The starting design is a 78-residue helical minibinder against the 4a-hydroxytetrahydrobiopterin dehydratase of Blepharisma stoltei.

Target sequence: MQINQYGLSIIKMLRKFASQVSLNQLKELKSLLPSWSVSHDSSELRKTFYFNNSQEAWDFVETVGKIAAKNQCPPAWSLSHNSVAIKFPPESKQELTNGQVWLASFMDKAGAHIKQDESMAD

Starting binder sequence: DNFFKDLIKEVEKAQKDPDKTYSKALSLIKKIIKKVKEYVENNLVTEEDAKLVEKLLKEAEKLRKLAFKRLIEKAKKQ

Co-folded model of the target and the binder:
């Protein structure tokens, strides 16, 4: 199995391109969702939202849960007293979808809104 | 007639498909890289083939960028 100089050049181009695609994908997701953790292979998004109390965390879960159900893009999530940990996609081997990326953006807005209202009420 | 020209056409078709999501575009690109590697490992290639691969990879990067732009546009739609 011999590969000539043109075949070697192609293999080198493929390796460089694959690395660049991975790097560009990570940069693009970080720019869209700067407050989220993006896995090295860009297959997974994670964020933990912290609230002033458990009522805010429940309000967040209720608001986001209704939207996630309506749009059929549920996260994996965990509620712990005053924090909500989020993971997309919900199963590790699933593909990250456009809906999940959108919902992550929506969660940022919902979390900020809930904190503003609680601040005013207190 | 040419393996690499056919791959370029496949990528160009995907560029025009509005249903090609970001994840689907990345999956296609990974498949193309695998196909090109396997072809080169099993067939002698020419200088023209190497130039076609360079073009193929440029078109694949355009597909990736276009799919990302579509993702951003859909994310803004609420």
């Amino acid at each position: 199995m011999q590969i000539n100089q043109y075949g070697l050049s192609i293999i080198k181009m493929l390796r460089k391109f694959a690395s660049q695609v991975s790097l560009n994908q990570l940069k693009e997701l970080k720019s869209l969702l700067p407050s989220w953790s993006v896995s090295h292979d860009s297959s997974e998004l994670r964020k933990t939202f912290y609230f002033n109390n458990s009522q805010e965390a429940w309000d967040f879960v209720e608001t986001v849960g209704k939207i996630a159900a309506k749009n059929q893009c549920p996260p994996a999530w965990s509620l712990s007293h005053n924090s909500v940990a989020i993971k997309f996609p919900p199963e590790s081997k699933q593909e990250l979808t456009n809906g999940q990326v959108w919902l992550a953006s929506f969660m940022d807005k919902a979390g900020a809104h809930i904190k503003q209202d609680e601040s005013m009420a207190d | 007639d040419n393996f690499f020209k056919d791959l370029i056409k496949e990528v160009e078709k995907a560029q025009k498909d509005p249903d090609k999501t970001y994840s689907k575009a990345l999956s296609l690109i990974k498949k193309i890289i695998k196909k090109v590697k396997e072809y080169v490992e099993n067939n002698l290639v020419t200088e023209e083939d190497a130039k076609l691969v360079e073009k193929l990879l440029k078109e694949a990067e355009k597909l990736r960028k276009l799919a990302f732009k579509r993702l951003i546009e859909k994310a803004k739609k609420q």

All structures and binding effects described here are computed predictions, not experimental measurements.

The binder lays its second and third helices along the target's N-terminal helical stretch. At one end, binder V40, V45 and A50 gather around target I10. In the middle, binder I33 and L57 cover target L14 and F17. At the other end, binder Y22 and R64 make a hydrogen bond and a salt bridge, respectively, with target E28, while binder L71 reaches target N98 and V101. Each new design is made from and compared with the reference, the best design so far, beginning with this one.

## Design 1: positions 30, 60 and 72

Together, K30→R, A60→I and I72→K score above the starting design. Binder I60 offers target F17 more hydrocarbon surface than alanine does, K72 just grazes target L32, and R30, like the lysine before it, has no steady partner. Binder L71 and K74 also gain contact with target W102, while binder I33 loses target A18. Fuller packing on F17 may help, but this comparison cannot divide the credit. All three mutations carry forward.

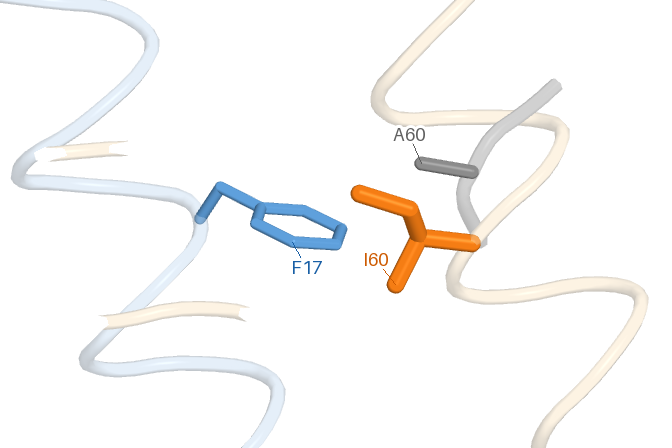
Binder mutation A60→I beside target F17, with the old side chain in gray, the new one in orange and the target in blue. These views use one predicted model apiece and draw its polar contacts as dashes; the text counts only contacts that most of the models share.

## Design 2: position 71

L71→Y is expected to reduce affinity sharply. On helix 3, the leucine rests against target V101 and W102; tyrosine keeps V101 but trades W102 for target N98. A longer, rigid ring with a polar tip probably fits this hydrophobic patch less well than a compact aliphatic chain. The reference keeps L71.

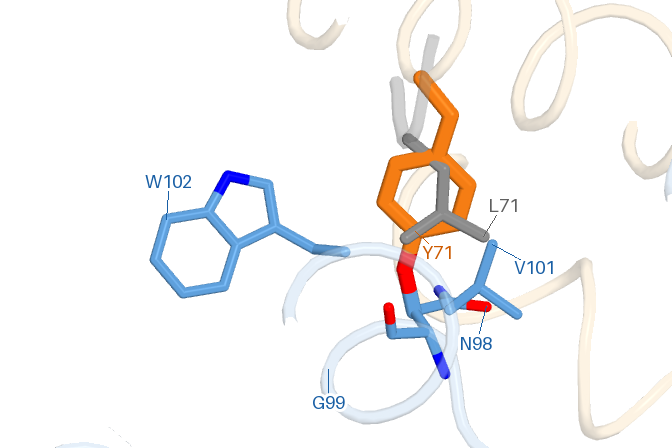
Binder mutation L71→Y with target N98, G99, V101 and W102.

## Design 3: position 60

I60→L scores above the reference and is kept. Both isomers lie against target F17, so the contact changes are elsewhere. Binder R30 now hydrogen-bonds to target S22 and Q25, and binder S23 meets target E95, although some contacts with target L14, W102 and K109 lapse. Leucine suits a helix better than β-branched isoleucine and may let the binder settle differently.

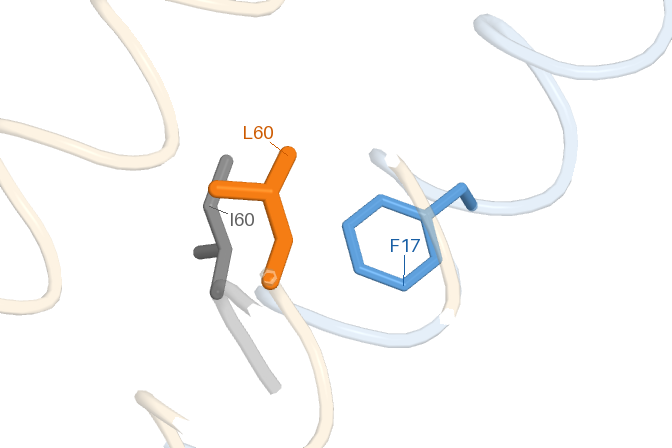
Binder mutation I60→L next to target F17.

## Design 4: position 44

With L44→P, the design scores below the reference. In the loop between helices 2 and 3, leucine leans on target N4, whereas proline touches target M1 instead. Proline also restricts the backbone and lacks an amide hydrogen, so both the lost contact and a stiffer turn could contribute. L44 stays.

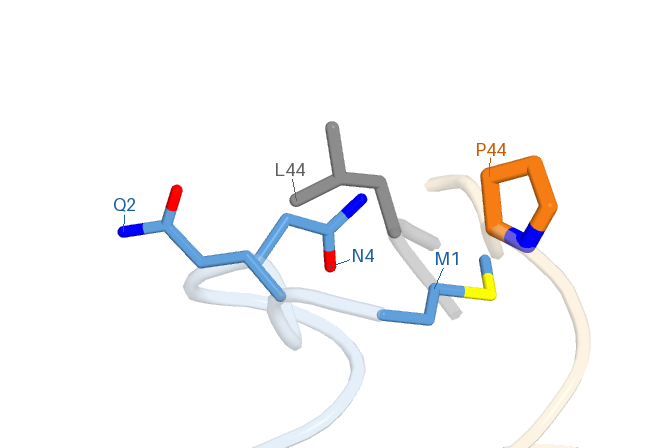
Binder mutation L44→P near target M1, Q2 and N4.

## Design 5: positions 50, 57 and 68

The combination of A50→V, L57→G and F68→L scores far below the reference and is dropped. Binder V50 adds target Y6 to its contact with target I10. Glycine, however, removes the side chain covering target M13 and F17, and binder L68 no longer reaches target L32. Contacts with target L29 and E95 also disappear. Lost hydrophobic packing and glycine's tendency to loosen a helix are plausible causes, though they are not separated here.

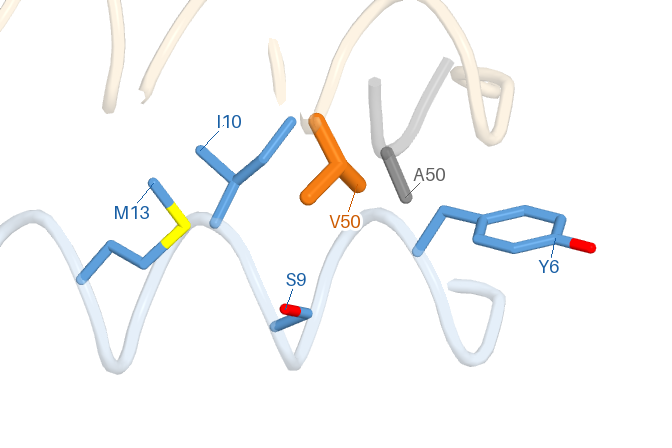
Binder mutation A50→V, one of this design's three, with target Y6, S9, I10 and M13.

## Design 6: position 50

On its own, A50→V scores level with the reference. Valine again touches both Y6 and I10 of the target, where alanine touches only I10, but the extra contact brings no predicted benefit. This points to L57→G, F68→L or both as the source of the loss in design 5. The reference retains A50.

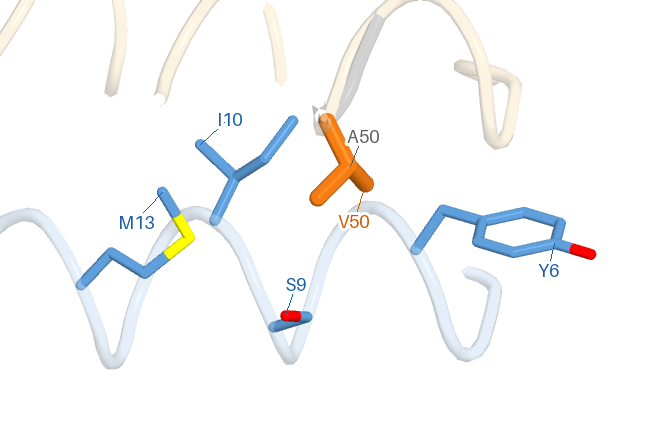
The single binder mutation A50→V among target Y6, S9, I10 and M13.

## Design 7: position 46

T46→N leaves expected affinity essentially unchanged. Either residue only brushes target Y6 from the binder's loop, so exchanging one small polar side chain for another appears to disturb little. The mutation is not carried forward.

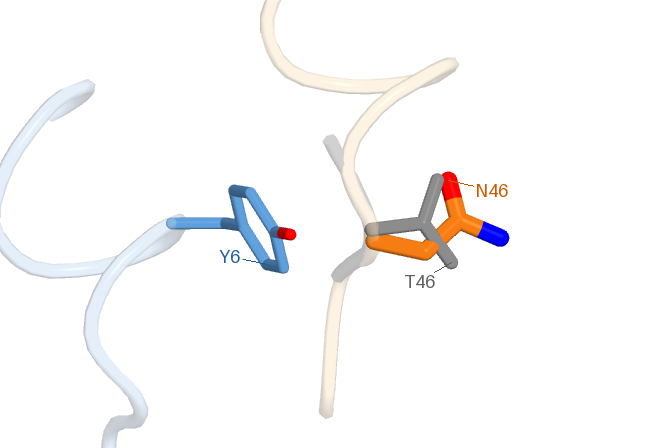
Binder mutation T46→N beside target Y6.

## Design 8: position 30

The reversion R30→K is expected to reduce affinity. From helix 2, arginine hydrogen-bonds to target S22 and Q25, while lysine finds no lasting partner. Helix 3 also loses contacts with target L32 and S105. Since the charge is the same, the advantage probably lies in the reach and multiple hydrogen-bond donors of arginine's guanidinium group. R30 remains.

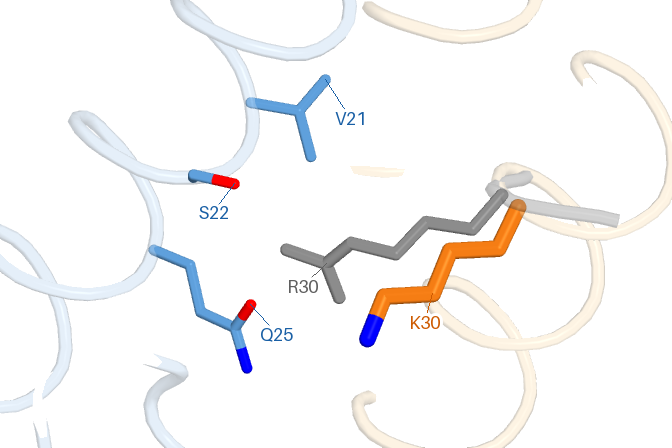
Binder mutation R30→K with target V21, S22 and Q25.

## Design 9: position 33

I33→V scores below the reference. Isoleucine spans target L14, F17 and A18; valine, one carbon smaller, misses A18. Binder I29 gains contact with target F17 as binder E61 loses it, and binder S23 and K24 stop packing against target E95. The central hydrophobic patch seems to favor the fuller side chain, and I33 stays.

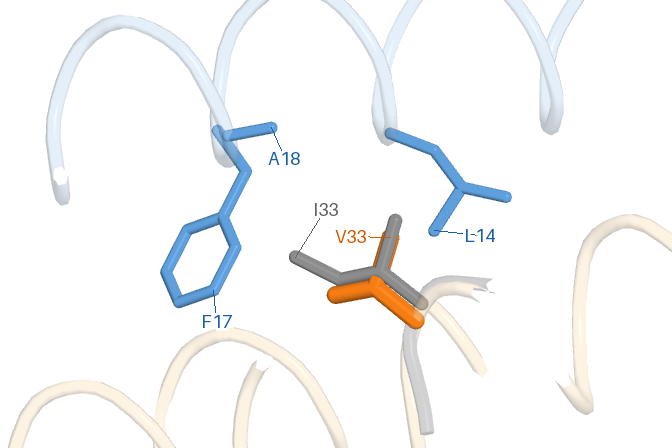
Binder mutation I33→V facing target L14, F17 and A18.

## Design 10: positions 43, 47 and 60

N43→D, E47→D and L60→A together are expected to reduce affinity greatly. Binder D43 gains contact with target I3, and binder D47 adds a hydrogen bond to target Y6. Alanine at position 60, though, has no steady hold on target F17, and binder R30 loses its bonds to target S22 and Q25. Those bonds first appear with L60, making its removal a reasonable but unconfirmed explanation. None of the three is kept.

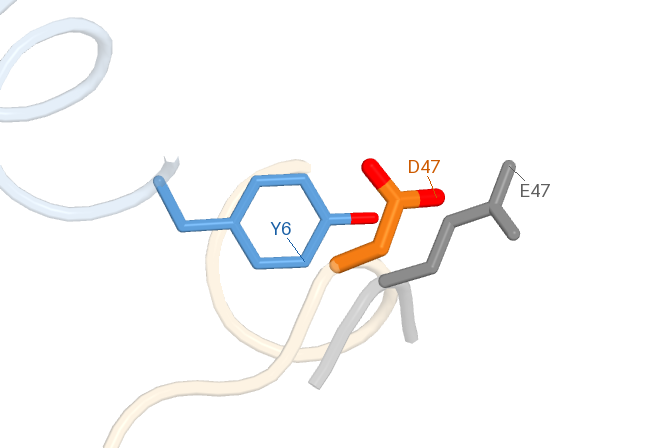
Binder mutation E47→D beside target Y6, with the old binder superimposed on the new pose.

## Design 11: position 64

The design carrying R64→K scores below the reference. Lysine preserves the salt bridge to target E28 but lies against target V21 instead of N24, and the backbone of binder A75 loses a hydrogen bond to target S105. Charge alone is apparently insufficient; arginine's broad, flat tip may fit better between N24 and E28. R64 is retained.

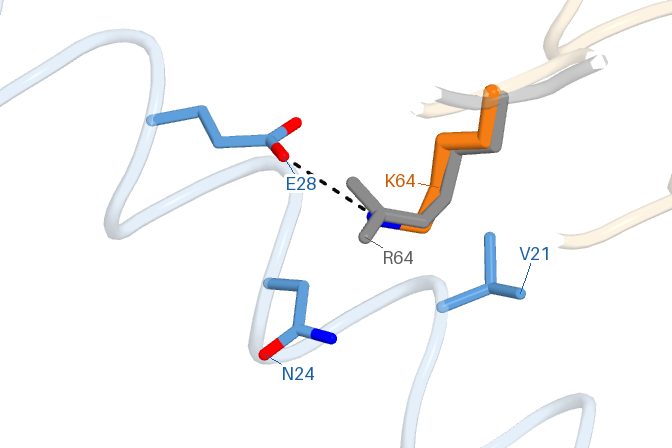
Binder mutation R64→K with target V21, N24 and E28.

## Design 12: position 68

F68→L alone is expected to reduce affinity. Phenylalanine covers target E28 and L32, while leucine reaches only E28. Binder K72 also loses target L32, and binder Y22 loses target L29, suggesting that the ring supports the packing around it. The drop is smaller than in design 5, which implies an additional cost there from L57→G. F68 stays.

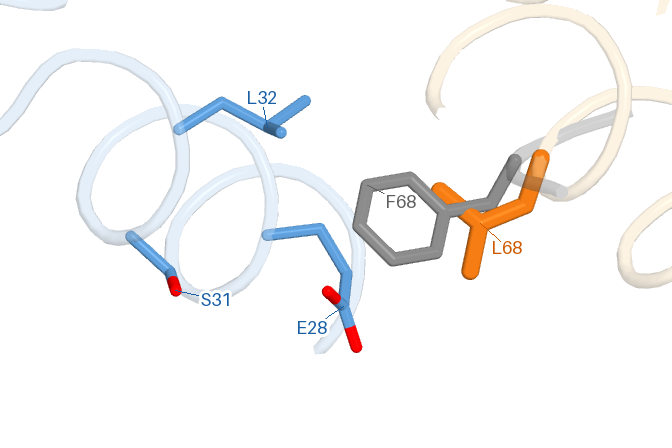
Binder mutation F68→L alongside target E28, S31 and L32.

## Design 13: positions 47, 71 and 76

Combining E47→D, L71→Q and K76→I gives a design that scores below the reference. Binder D47 still rests on target Y6, and I76 only skims target K109. The clearest local change is at position 71, where leucine's packing against target L32, N98 and V101 gives way to glancing contacts. Polar glutamine may suit this largely hydrophobic site poorly, but its effect is not isolated. The reference is unchanged.

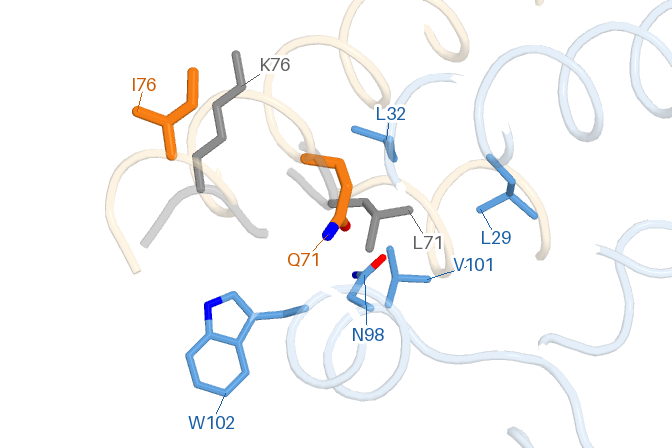
Binder mutations L71→Q and K76→I, shown with target L29, L32, N98, V101 and W102.

## Design 14: position 26

L26→I is expected to enhance affinity. This helix 2 residue keeps its contact with target Q25 and now also meets target V21. Moving the branch nearer the backbone seems to place hydrocarbon against the valine without adding bulk. At position 60 the preference between these isomers is the opposite, so the local surroundings probably decide. I26 joins the reference.

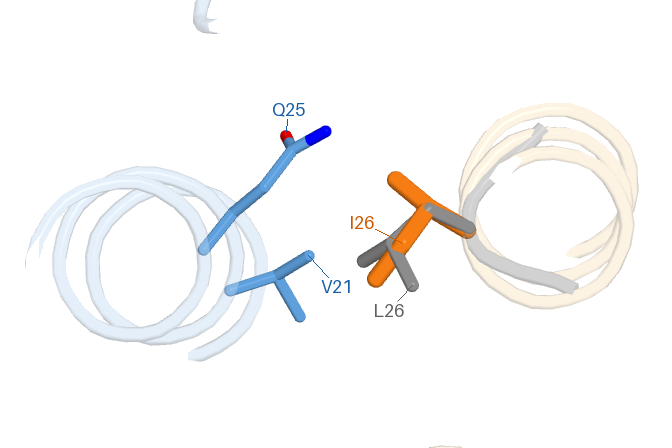
Binder mutation L26→I next to target V21 and Q25.

## Design 15: positions 43, 64 and 68

With N43→V, R64→I and F68→L, the design scores far below the reference and is set aside. Neither V43 nor I64 of the binder makes a steady contact, so the salt bridge from position 64 to target E28 is gone, and binder L68 again misses target L32. Binder Y22 also loses its hydrogen bond to E28. A new salt bridge from binder K72 to E28 apparently cannot make up for the combined disruption.

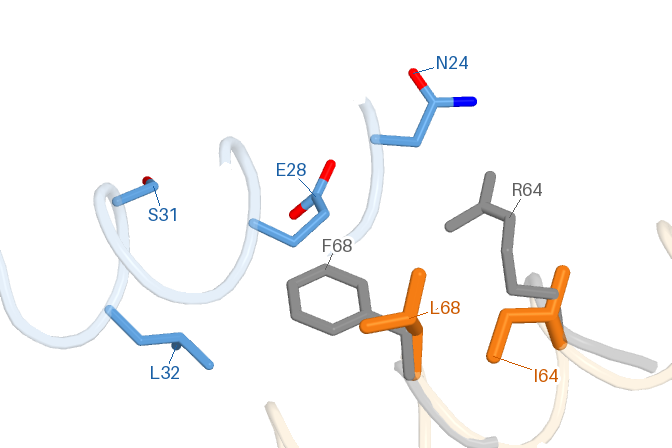
Binder mutations F68→L and R64→I with target N24, E28, S31 and L32.

## Design 16: positions 22, 50 and 68

Y22→E, A50→M and F68→Q jointly score far below the reference. The binder cannot be placed on the target with confidence, so its new contacts are unknown. The mutations remove two aromatic rings that cover target Q25, E28, L29 and L32, and enlarge the residue facing target I10. In the old pose, binder E22 might also repel target E28. These remain possibilities only, and nothing carries forward.

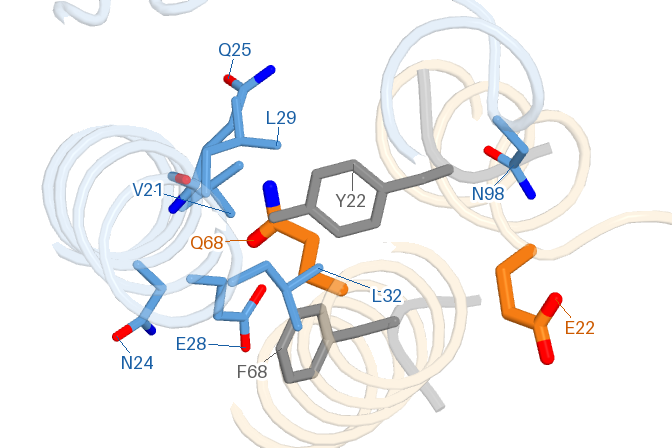
Binder mutations Y22→E and F68→Q, overlaid on the earlier design's pose, with target residues including Q25, E28, L29 and L32.

## Design 17: positions 40, 41 and 64

The set V40→W, E41→W and R64→H is expected to reduce affinity substantially. Binder W40 hydrogen-bonds to the backbone of target G7 but gives up valine's contact with target I10, while W41 lies against target M1. Binder H64 offers target E28 a hydrogen bond in place of a salt bridge. The pose shifts, shedding contacts with target L29 and E95. Crowding by the tryptophans and the lost charge pair could both contribute, and all three mutations are dropped.

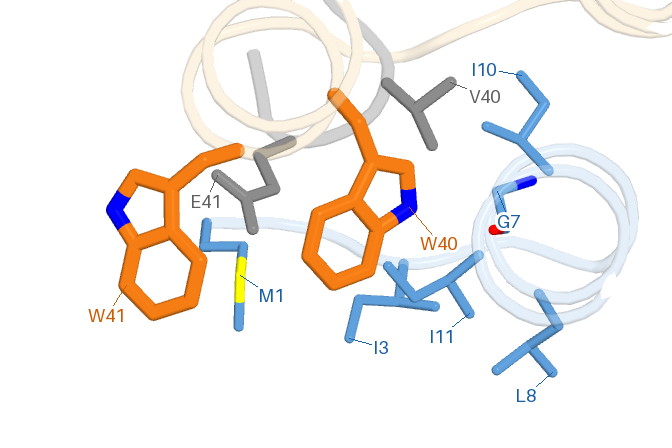
Binder mutations V40→W and E41→W near target M1, I3, G7, L8, I10 and I11.

## Design 18: position 22

Y22→A scores far below the reference. At the start of helix 2, tyrosine lies against target Q25 and L29 and hydrogen-bonds to target E28; alanine preserves only the backbone bond to target N98. Neighboring binder T21 and S23 also lose contacts in the region of target E95, L96 and N98, and gains along helix 3 do not compensate. The tyrosine appears to anchor this end of the interface, and it stays.

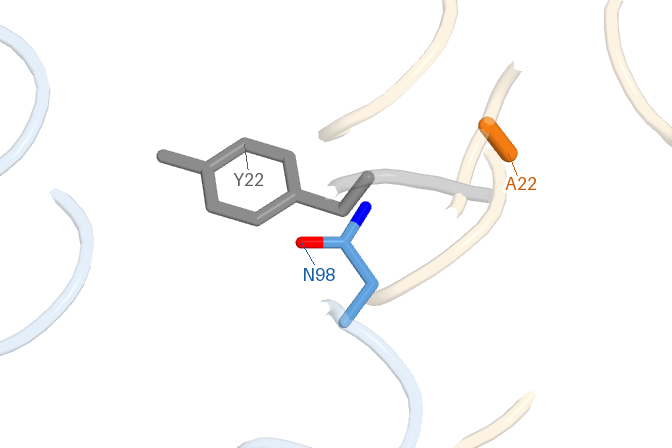
Binder mutation Y22→A beside target N98, with the old binder superimposed on the new pose.

## The resulting binder

Design 14 is the best overall and scores far above the start, with a confidently predicted interface. It differs from the starting design by L26→I, K30→R, A60→L and I72→K.

Final binder sequence: DNFFKDLIKEVEKAQKDPDKTYSKAISLIRKIIKKVKEYVENNLVTEEDAKLVEKLLKELEKLRKLAFKRLKEKAKKQ

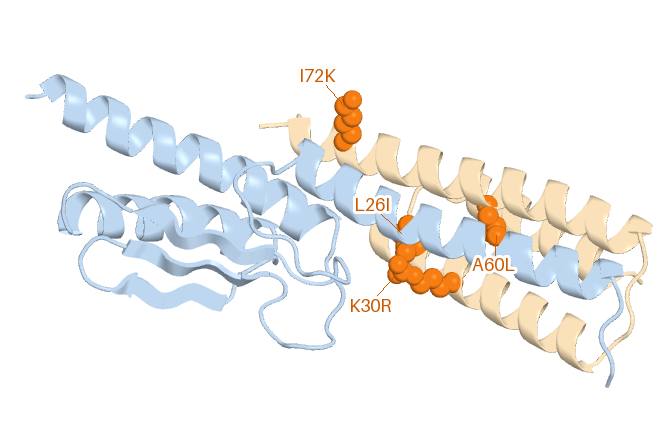
The whole final complex, with the target in pale blue, the binder in pale orange and the side chains that differ from the start as orange spheres.

The predictions favor a binder that covers the target's hydrophobic stripe, from I10 through L14 and F17 to V21, with closely fitted aliphatic side chains. Single mutations support isoleucine at binder positions 26 and 33 and leucine at 60, and indirect evidence supports leucine at 57. Toward the two ends, leucine is preferred to proline at binder position 44 and to tyrosine at 71.

Around target Q25, E28 and L32, they favor the aromatic binder residues Y22 and F68, together with two arginines: R30 for hydrogen bonds to target S22 and Q25, and R64 for the salt bridge to target E28. Binder positions 46 and 50 tolerate the modest changes tried, while K72 is never tested alone. For predicted affinity, the changes to avoid are trimming the aromatic anchors or central hydrophobic residues, substituting lysine for either arginine, and placing proline at 44 or tyrosine at 71.